Biochemist: The target is the bacterial sporulation protein YlmC, with a PRC-barrel domain: MTQPLDLPAEDVDFLISSHKVDGTPVRTRDGVALGAVSTFKIDRRTGQVTYVVLRIGGLLGIGQTFYPVPWSALTYDAENVGYVVSIDKRLLEGGPSFSGSTEPVFDRAYAGRVSSYYASVA

The starting minibinder is: SPEELAVKRMKGFRSFDEIFDAAVEEIARLLPGADVDNPELVALGRGRLVGNFEPEAIVLEPTSDDEETILRLRRATPEEIAAAEAAQ

Predicted complex (target, then binder):
Amino acid sequence: MTQPLDLPAEDVDFLISSHKVDGTPVRTRDGVALGAVSTFKIDRRTGQVTYVVLRIGGLLGIGQTFYPVPWSALTYDAENVGYVVSIDKRLLEGGPSFSGSTEPVFDRAYAGRVSSYYASVA
Amino acid sequence: SPEELAVKRMKGFRSFDEIFDAAVEEIARLLPGADVDNPELVALGRGRLVGNFEPEAIVLEPTSDDEETILRLRRATPEEIAAAEAAQ
């Protein structure tokens, strides 16, 4: 489910403040804690979110793996205060990822690689 | 198929980063004139992508499970090229 089912007639949190993104819990559709949002990458030209970076695992910033995923794969769940990711864990694990020590260049080619992977498996 | 360039079999589950790197390596080896620097990729669906390796258009068809990963590389058909251009 990519959208909350029981939103009130008027969306309460239509917008999100950028400073609140870091640390927002992320769960699978089955409710299993997966990790948290690290940041989102915004195209400076269009203002659109290009992808959201999730962080999974790690302790005190050690051993974390970062997964850029399309924004459309996240649905906010107000009841449990956090995001539900629609991507199966195996598909996420098979996608582009990086560690704090192996960051890619965050350019258009990388963004295209991320979007193309998730489009190919949809 | 007459379009088939390579079938690469790798042991175990491989991420897309590994599959992409394997594809670039094989294309560089098989097609020395192909531009393997920063290829543009477009999804064709069902796990397939077409990459622009000027002057070549190459389809990447990976499958992966816990036992093995198979990457099939082939030249894109004119229909696939048109579909990829329309999707952009």

Structural biologist: Every structure and binding outcome here is a prediction, untested by experiment.

Biochemist: What happens with asparagine in place of the binder's Asp17, arginine in place of Phe20, histidine in place of Ala43 and phenylalanine in place of Asp66?

Structural biologist: That design is expected to be a weaker binder, and it has no reliable placement. Originally, Asp17 touches target Pro96 and hydrogen-bonds to the Ser97 backbone, Phe20 lies against target Arg113, Ala43 meets target Ala119 and Ser120, and Asp66 forms a salt bridge with target Arg90. Phenylalanine cannot keep that bridge, but any of the four could be responsible.

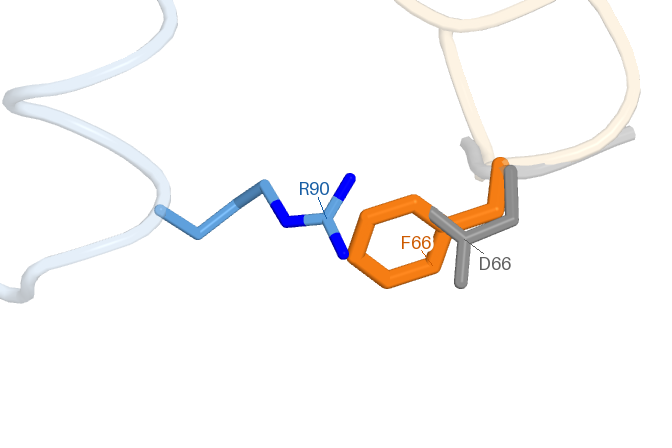
Phenylalanine (orange) in place of Asp66 (gray), overlaid on the earlier pose, with target Arg90 (blue). In every panel, a dashed line is a polar contact in that particular model; the description keeps to bonds found in a majority of the models.

Biochemist: And just leucine in place of Phe20?

Structural biologist: It is expected to reduce affinity. The ring, on the first helix, rests against target Arg113. Leucine's position is uncertain, but it may lack the broad, flat face that suits an arginine.

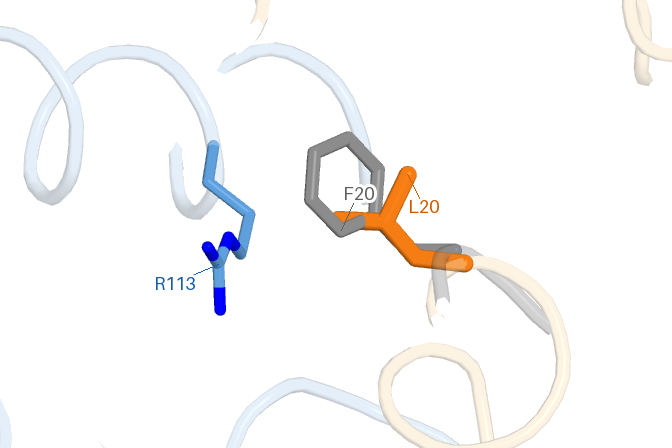
Leucine in place of Phe20, with target Arg113.

Biochemist: How about lysine in place of Asp17, serine in place of Ala43, leucine in place of Gly45 and isoleucine in place of Arg46?

Structural biologist: A weaker binder is expected, with no dependable new contacts. In the starting design, Ala43 sits against target Ser120, Gly45 grazes it and Arg46 bonds to it backbone to backbone. Disturbing this strand and loop could hurt, as could reversing the charge at position 17.

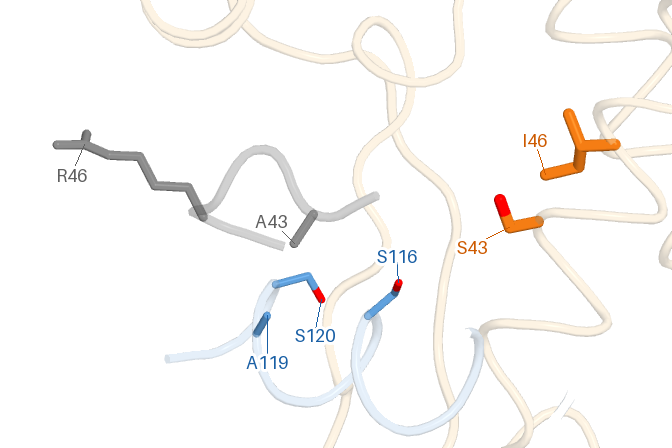
Serine in place of Ala43 and isoleucine in place of Arg46, overlaid on the earlier pose, with target Ser116, Ala119 and Ser120.

Biochemist: What of glutamine in place of Phe13, serine in place of Phe16, isoleucine in place of Val42 and valine in place of Arg48?

Structural biologist: Together they are expected to reduce affinity, leaving the complex poorly defined. Phe13 normally touches target Arg90 and Gly94, while Phe16 nestles against target Gly95, Pro96 and Tyr117. The other two hardly reach the target, so losing the rings is a plausible, unisolated cause.

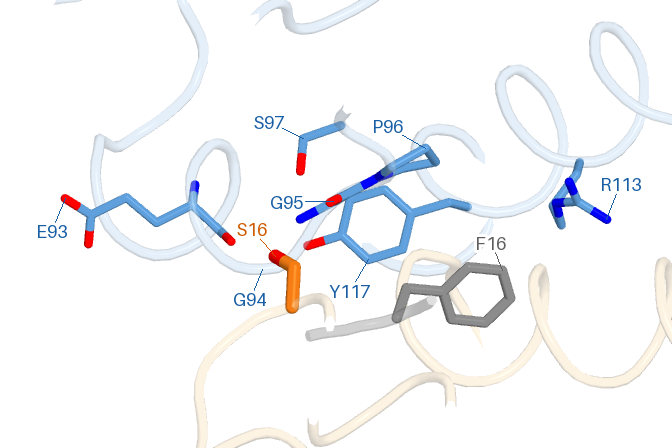
Serine in place of Phe16, overlaid on the earlier pose, with target residues including Gly95, Pro96 and Tyr117.

Biochemist: Suppose we have phenylalanine in place of Met10, proline in place of Phe13, aspartate in place of Asn38 and valine in place of Ile58?

Structural biologist: This is expected to be a weaker binder, so the starting design remains the current lead. Met10 and Ile58 have no consistent target contact, whereas Asn38 touches target Ala109 from a loop. Proline removes the Phe13 ring and might distort its loop, but without a trustworthy pose the cause stays open.

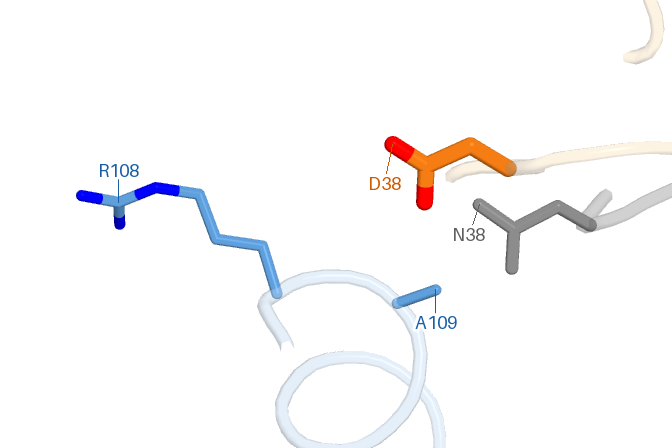
Aspartate in place of Asn38, with target Arg108 and Ala109.

Biochemist: What does serine in place of Val42, on the second strand, do?

Structural biologist: It is expected to enhance affinity, and this design becomes the current lead. Both valine and serine only brush target Ser116, so the contacts do not explain the gain.

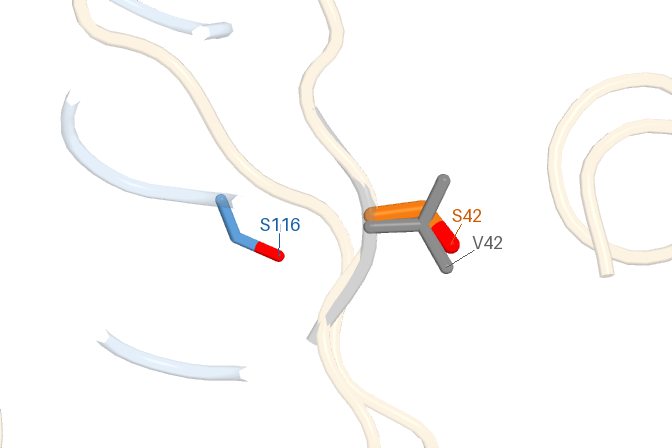
Serine in place of Val42, with target Ser116.

Biochemist: Keeping Ser42, what about alanine in place of Ser15, tyrosine in place of Phe16, alanine in place of Asp17 and tyrosine in place of Gly47?

Structural biologist: A much weaker binder is expected, with no settled pose. In the current lead, Ser15 touches target Gly94, and Gly47 shares a backbone hydrogen bond with target Ser120. Either tyrosine might crowd the interface, and alanine cannot reproduce the bond from Asp17 to target Ser97.

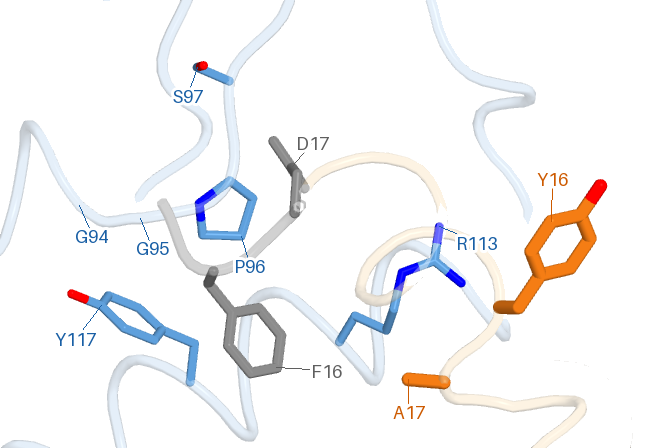
Tyrosine in place of Phe16 and alanine in place of Asp17, overlaid on the earlier pose, with target residues including Pro96, Ser97 and Tyr117.

Biochemist: And tyrosine in place of Ala43?

Structural biologist: That is expected to reduce affinity sharply. Alanine's methyl group fits against Ala119 and Ser120 on the target helix. The variant cannot be placed reliably, but a large ring probably holds strand and helix apart.

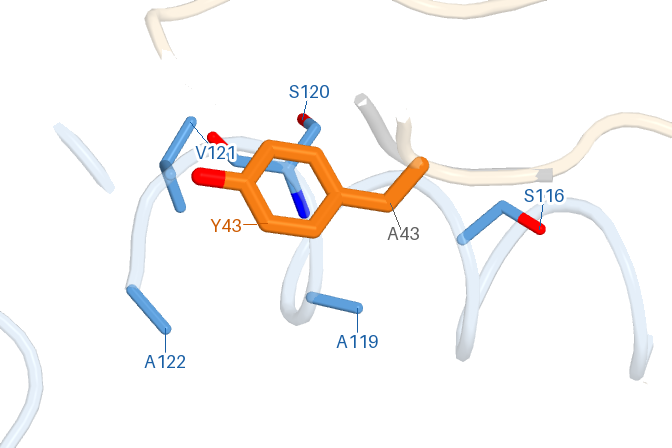
Tyrosine in place of Ala43, overlaid on the earlier pose, with target residues including Ala119 and Ser120.

Biochemist: How does leucine in place of Phe16 fare?

Structural biologist: The design is expected to be a far weaker binder. From the first helix, Phe16 bonds backbone to backbone with target Gly94 and spans target Gly95, Pro96 and Tyr117. Leucine gives no convincing arrangement, suggesting that hydrophobicity without the ring's shape is insufficient.

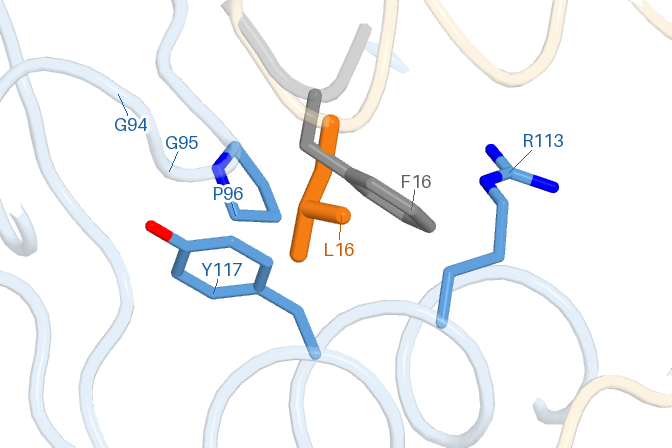
Leucine in place of Phe16, overlaid on the earlier pose, with target Gly94, Gly95, Pro96, Arg113 and Tyr117.

Biochemist: What about lysine in place of Phe13?

Structural biologist: Reduced affinity is expected. In the current lead, this loop phenylalanine leans on target Gly94, while lysine finds no lasting partner. That loss may outweigh a contact gained between binder Phe16 and target Arg113.

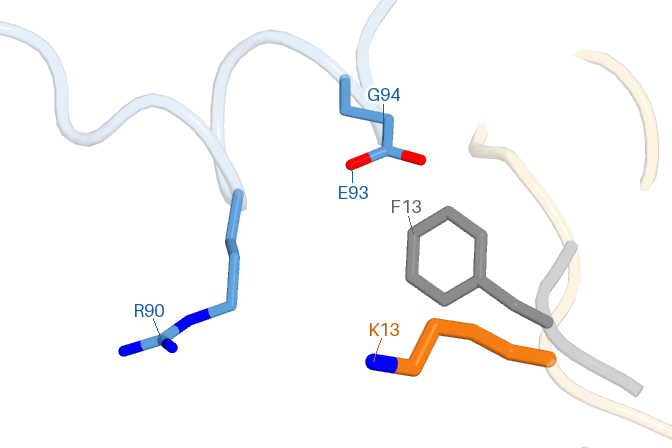
Lysine in place of Phe13, with target Arg90, Glu93 and Gly94.

Biochemist: And alanine in place of Gly47?

Structural biologist: It is expected to reduce affinity greatly, and the binding geometry becomes uncertain. Gly47 hydrogen-bonds to the backbone of target Ser120. Glycine allows close approaches and backbone angles that alanine disfavors, and this loop may need either.

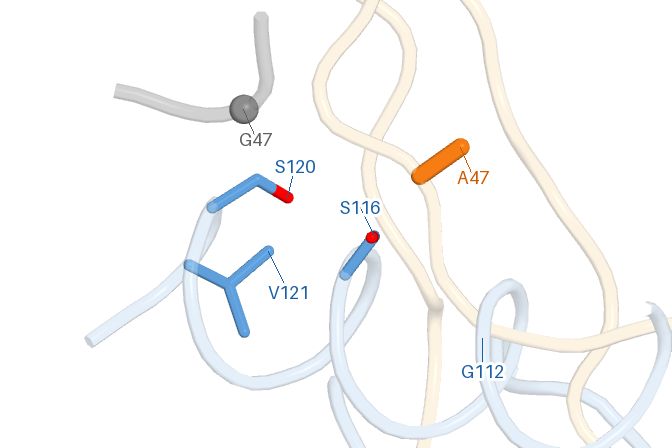
Alanine in place of Gly47, overlaid on the earlier pose, with target residues including Ser120 and Val121.

Biochemist: What follows from leucine in place of Phe16, isoleucine in place of Phe20, glutamate in place of Leu49 and glutamate in place of Asp66?

Structural biologist: We expect a much weaker binder, whose contacts cannot be assigned. Leu49, on the third strand, covers target Ser116 and Ser120, where burying a charge could be costly; Asp66 now only skims target Arg90. Both helix rings also disappear, and the leucine at 16 may suffice, given its effect alone.

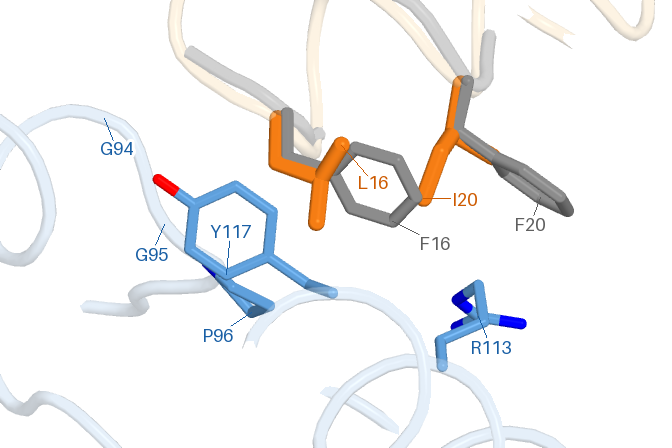
Leucine in place of Phe16 and isoleucine in place of Phe20, overlaid on the earlier pose, with target residues including Pro96, Arg113 and Tyr117.

Biochemist: How about lysine in place of Phe13, tyrosine in place of Phe16, valine in place of Leu31 and proline in place of Arg46?

Structural biologist: These are expected to reduce affinity substantially, with no clear docking arrangement. Leu31 has no regular target partner. Proline could reshape the loop bonding to target Ser120, and tyrosine's hydroxyl may not fit near target Pro96 and Tyr117. Lysine is already unfavorable alone, but the shares cannot be separated.

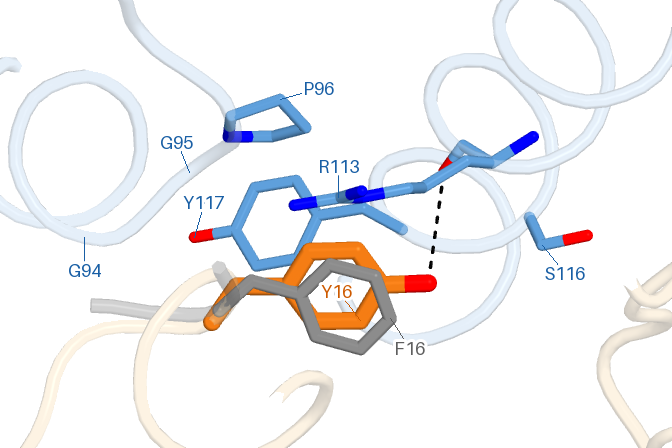
Tyrosine in place of Phe16, with target residues including Gly95, Pro96 and Tyr117.

Biochemist: And threonine in place of Phe16?

Structural biologist: A far weaker binder is expected. No credible pose emerges, and this short, branched side chain presumably cannot bridge the target's Pro96 loop and Tyr117 helix as the ring does.

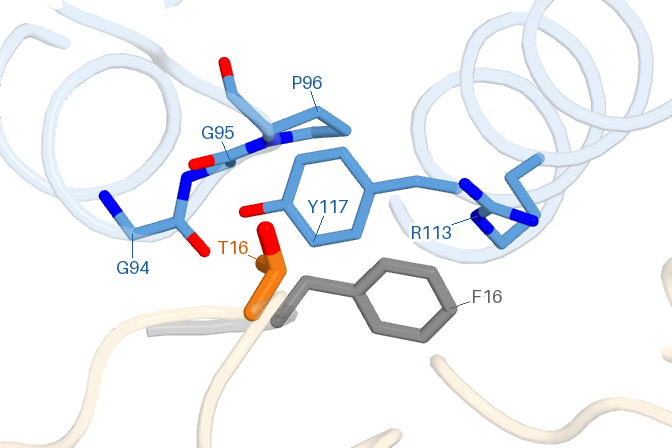
Threonine in place of Phe16, overlaid on the earlier pose, with target residues including Pro96 and Tyr117.

Biochemist: What of threonine in place of Ser15, alanine in place of Glu25, serine in place of Asn38 and tyrosine in place of Leu49?

Structural biologist: This design is expected to be a stronger binder, and all four substitutions join Ser42 in the current lead. Tyr49 retains leucine's contacts with target Ser116 and Ser120 and also reaches Tyr117. Thr15 still meets target Gly94, position 25 stays off the interface, and Ser38 loosens the contact with target Ala109.

Elsewhere, Phe16 gains target Arg113, Ala43 gains target Ser116, and the Gly45 backbone bonds to target Ser120. Tyrosine's broader ring may seat the binder better along the helix, although no design tests it alone.

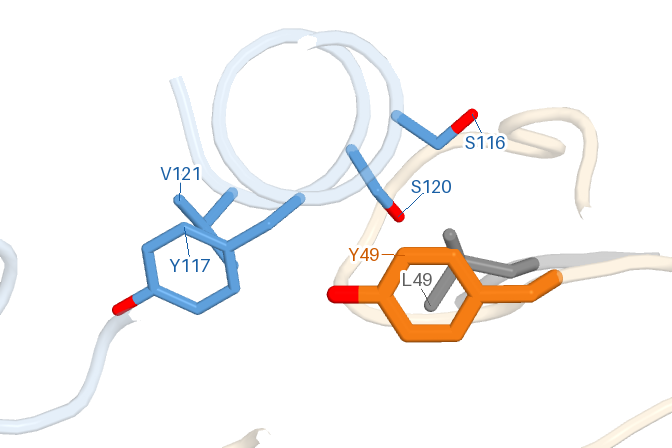
Tyrosine in place of Leu49, with target Ser116, Tyr117, Ser120 and Val121.

Biochemist: What does arginine in place of Phe13 do?

Structural biologist: It is expected to enhance affinity and is carried forward. The ring's contact with target Gly94 goes, and arginine sits near target Arg90, a like charge, so local contacts do not explain the gain. A new hydrogen bond from the binder's Pro39 backbone to target Arg113 may contribute. The lysine result comes from a different background, which limits comparison.

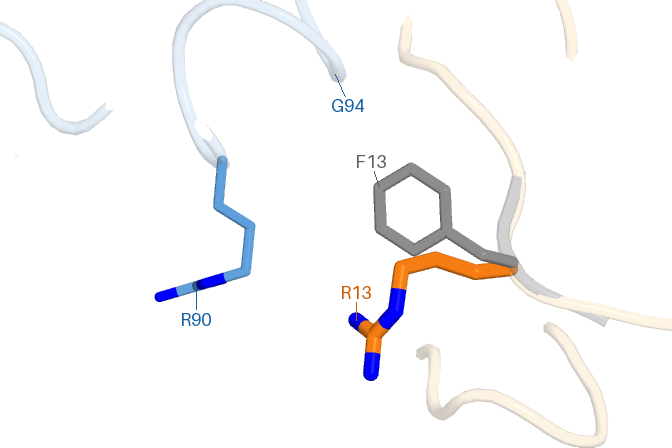
Arginine in place of Phe13, with target Arg90 and Gly94.

Biochemist: And phenylalanine in place of Leu41?

Structural biologist: That is expected to reduce affinity severely, so the current lead stands. On the second strand, Leu41 presses against target Arg113 while its backbone bonds to target Ser116. The variant's placement is unresolved, but a bulkier, stiffer side chain could disrupt both contacts.

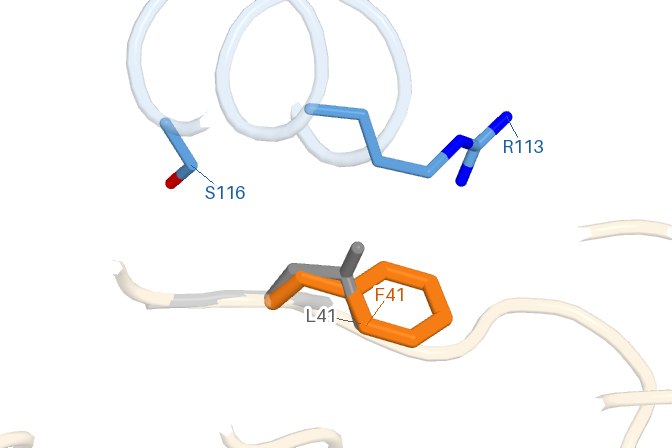
Phenylalanine in place of Leu41, overlaid on the earlier pose, with target Arg113 and Ser116.

Biochemist: Which design is best overall?

Structural biologist: The one carrying Arg13, Thr15, Ala25, Ser38, Ser42 and Tyr49. It is expected to be a much stronger binder than the starting design, and its interface is predicted with confidence. Its sequence is: SPEELAVKRMKGRRTFDEIFDAAVAEIARLLPGADVDSPELSALGRGRYVGNFEPEAIVLEPTSDDEETILRLRRATPEEIAAAEAAQ

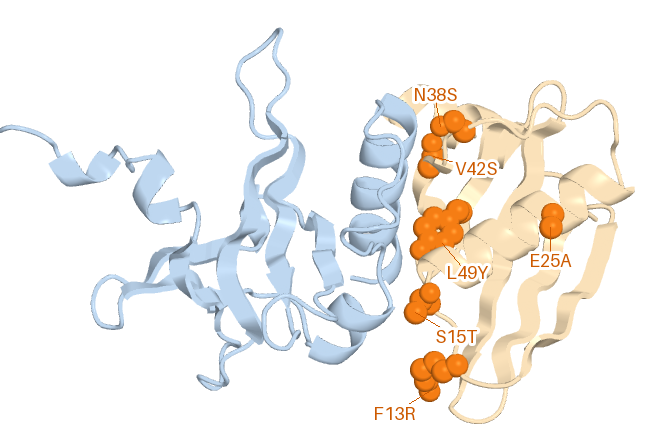
The final complex, with the target pale blue, the binder pale orange and side chains that differ from the start as orange spheres.

Biochemist: So what does this target want from a binder?

Structural biologist: The predictions favor two phenylalanines on the binder's first helix: Phe16 against target Gly95, Pro96, Arg113 and Tyr117, and Phe20 against target Arg113. Beside them, Asp17 accepts a hydrogen bond from the target's Ser97 backbone, though it is never varied alone.

Along the target helix, they favor leucine at binder position 41, a small alanine at 43 and glycine at 47, in a stretch whose backbone bonds to target Ser120. Tyrosine at 49 extends the packing, with support only from a combined substitution. Serine at 42 and arginine at 13 are favored for reasons that remain unclear.

The predictions argue against aliphatic or small replacements for Phe16, leucine at 20, lysine at 13, aromatic bulk at 41 or 43, and even an added methyl group at 47.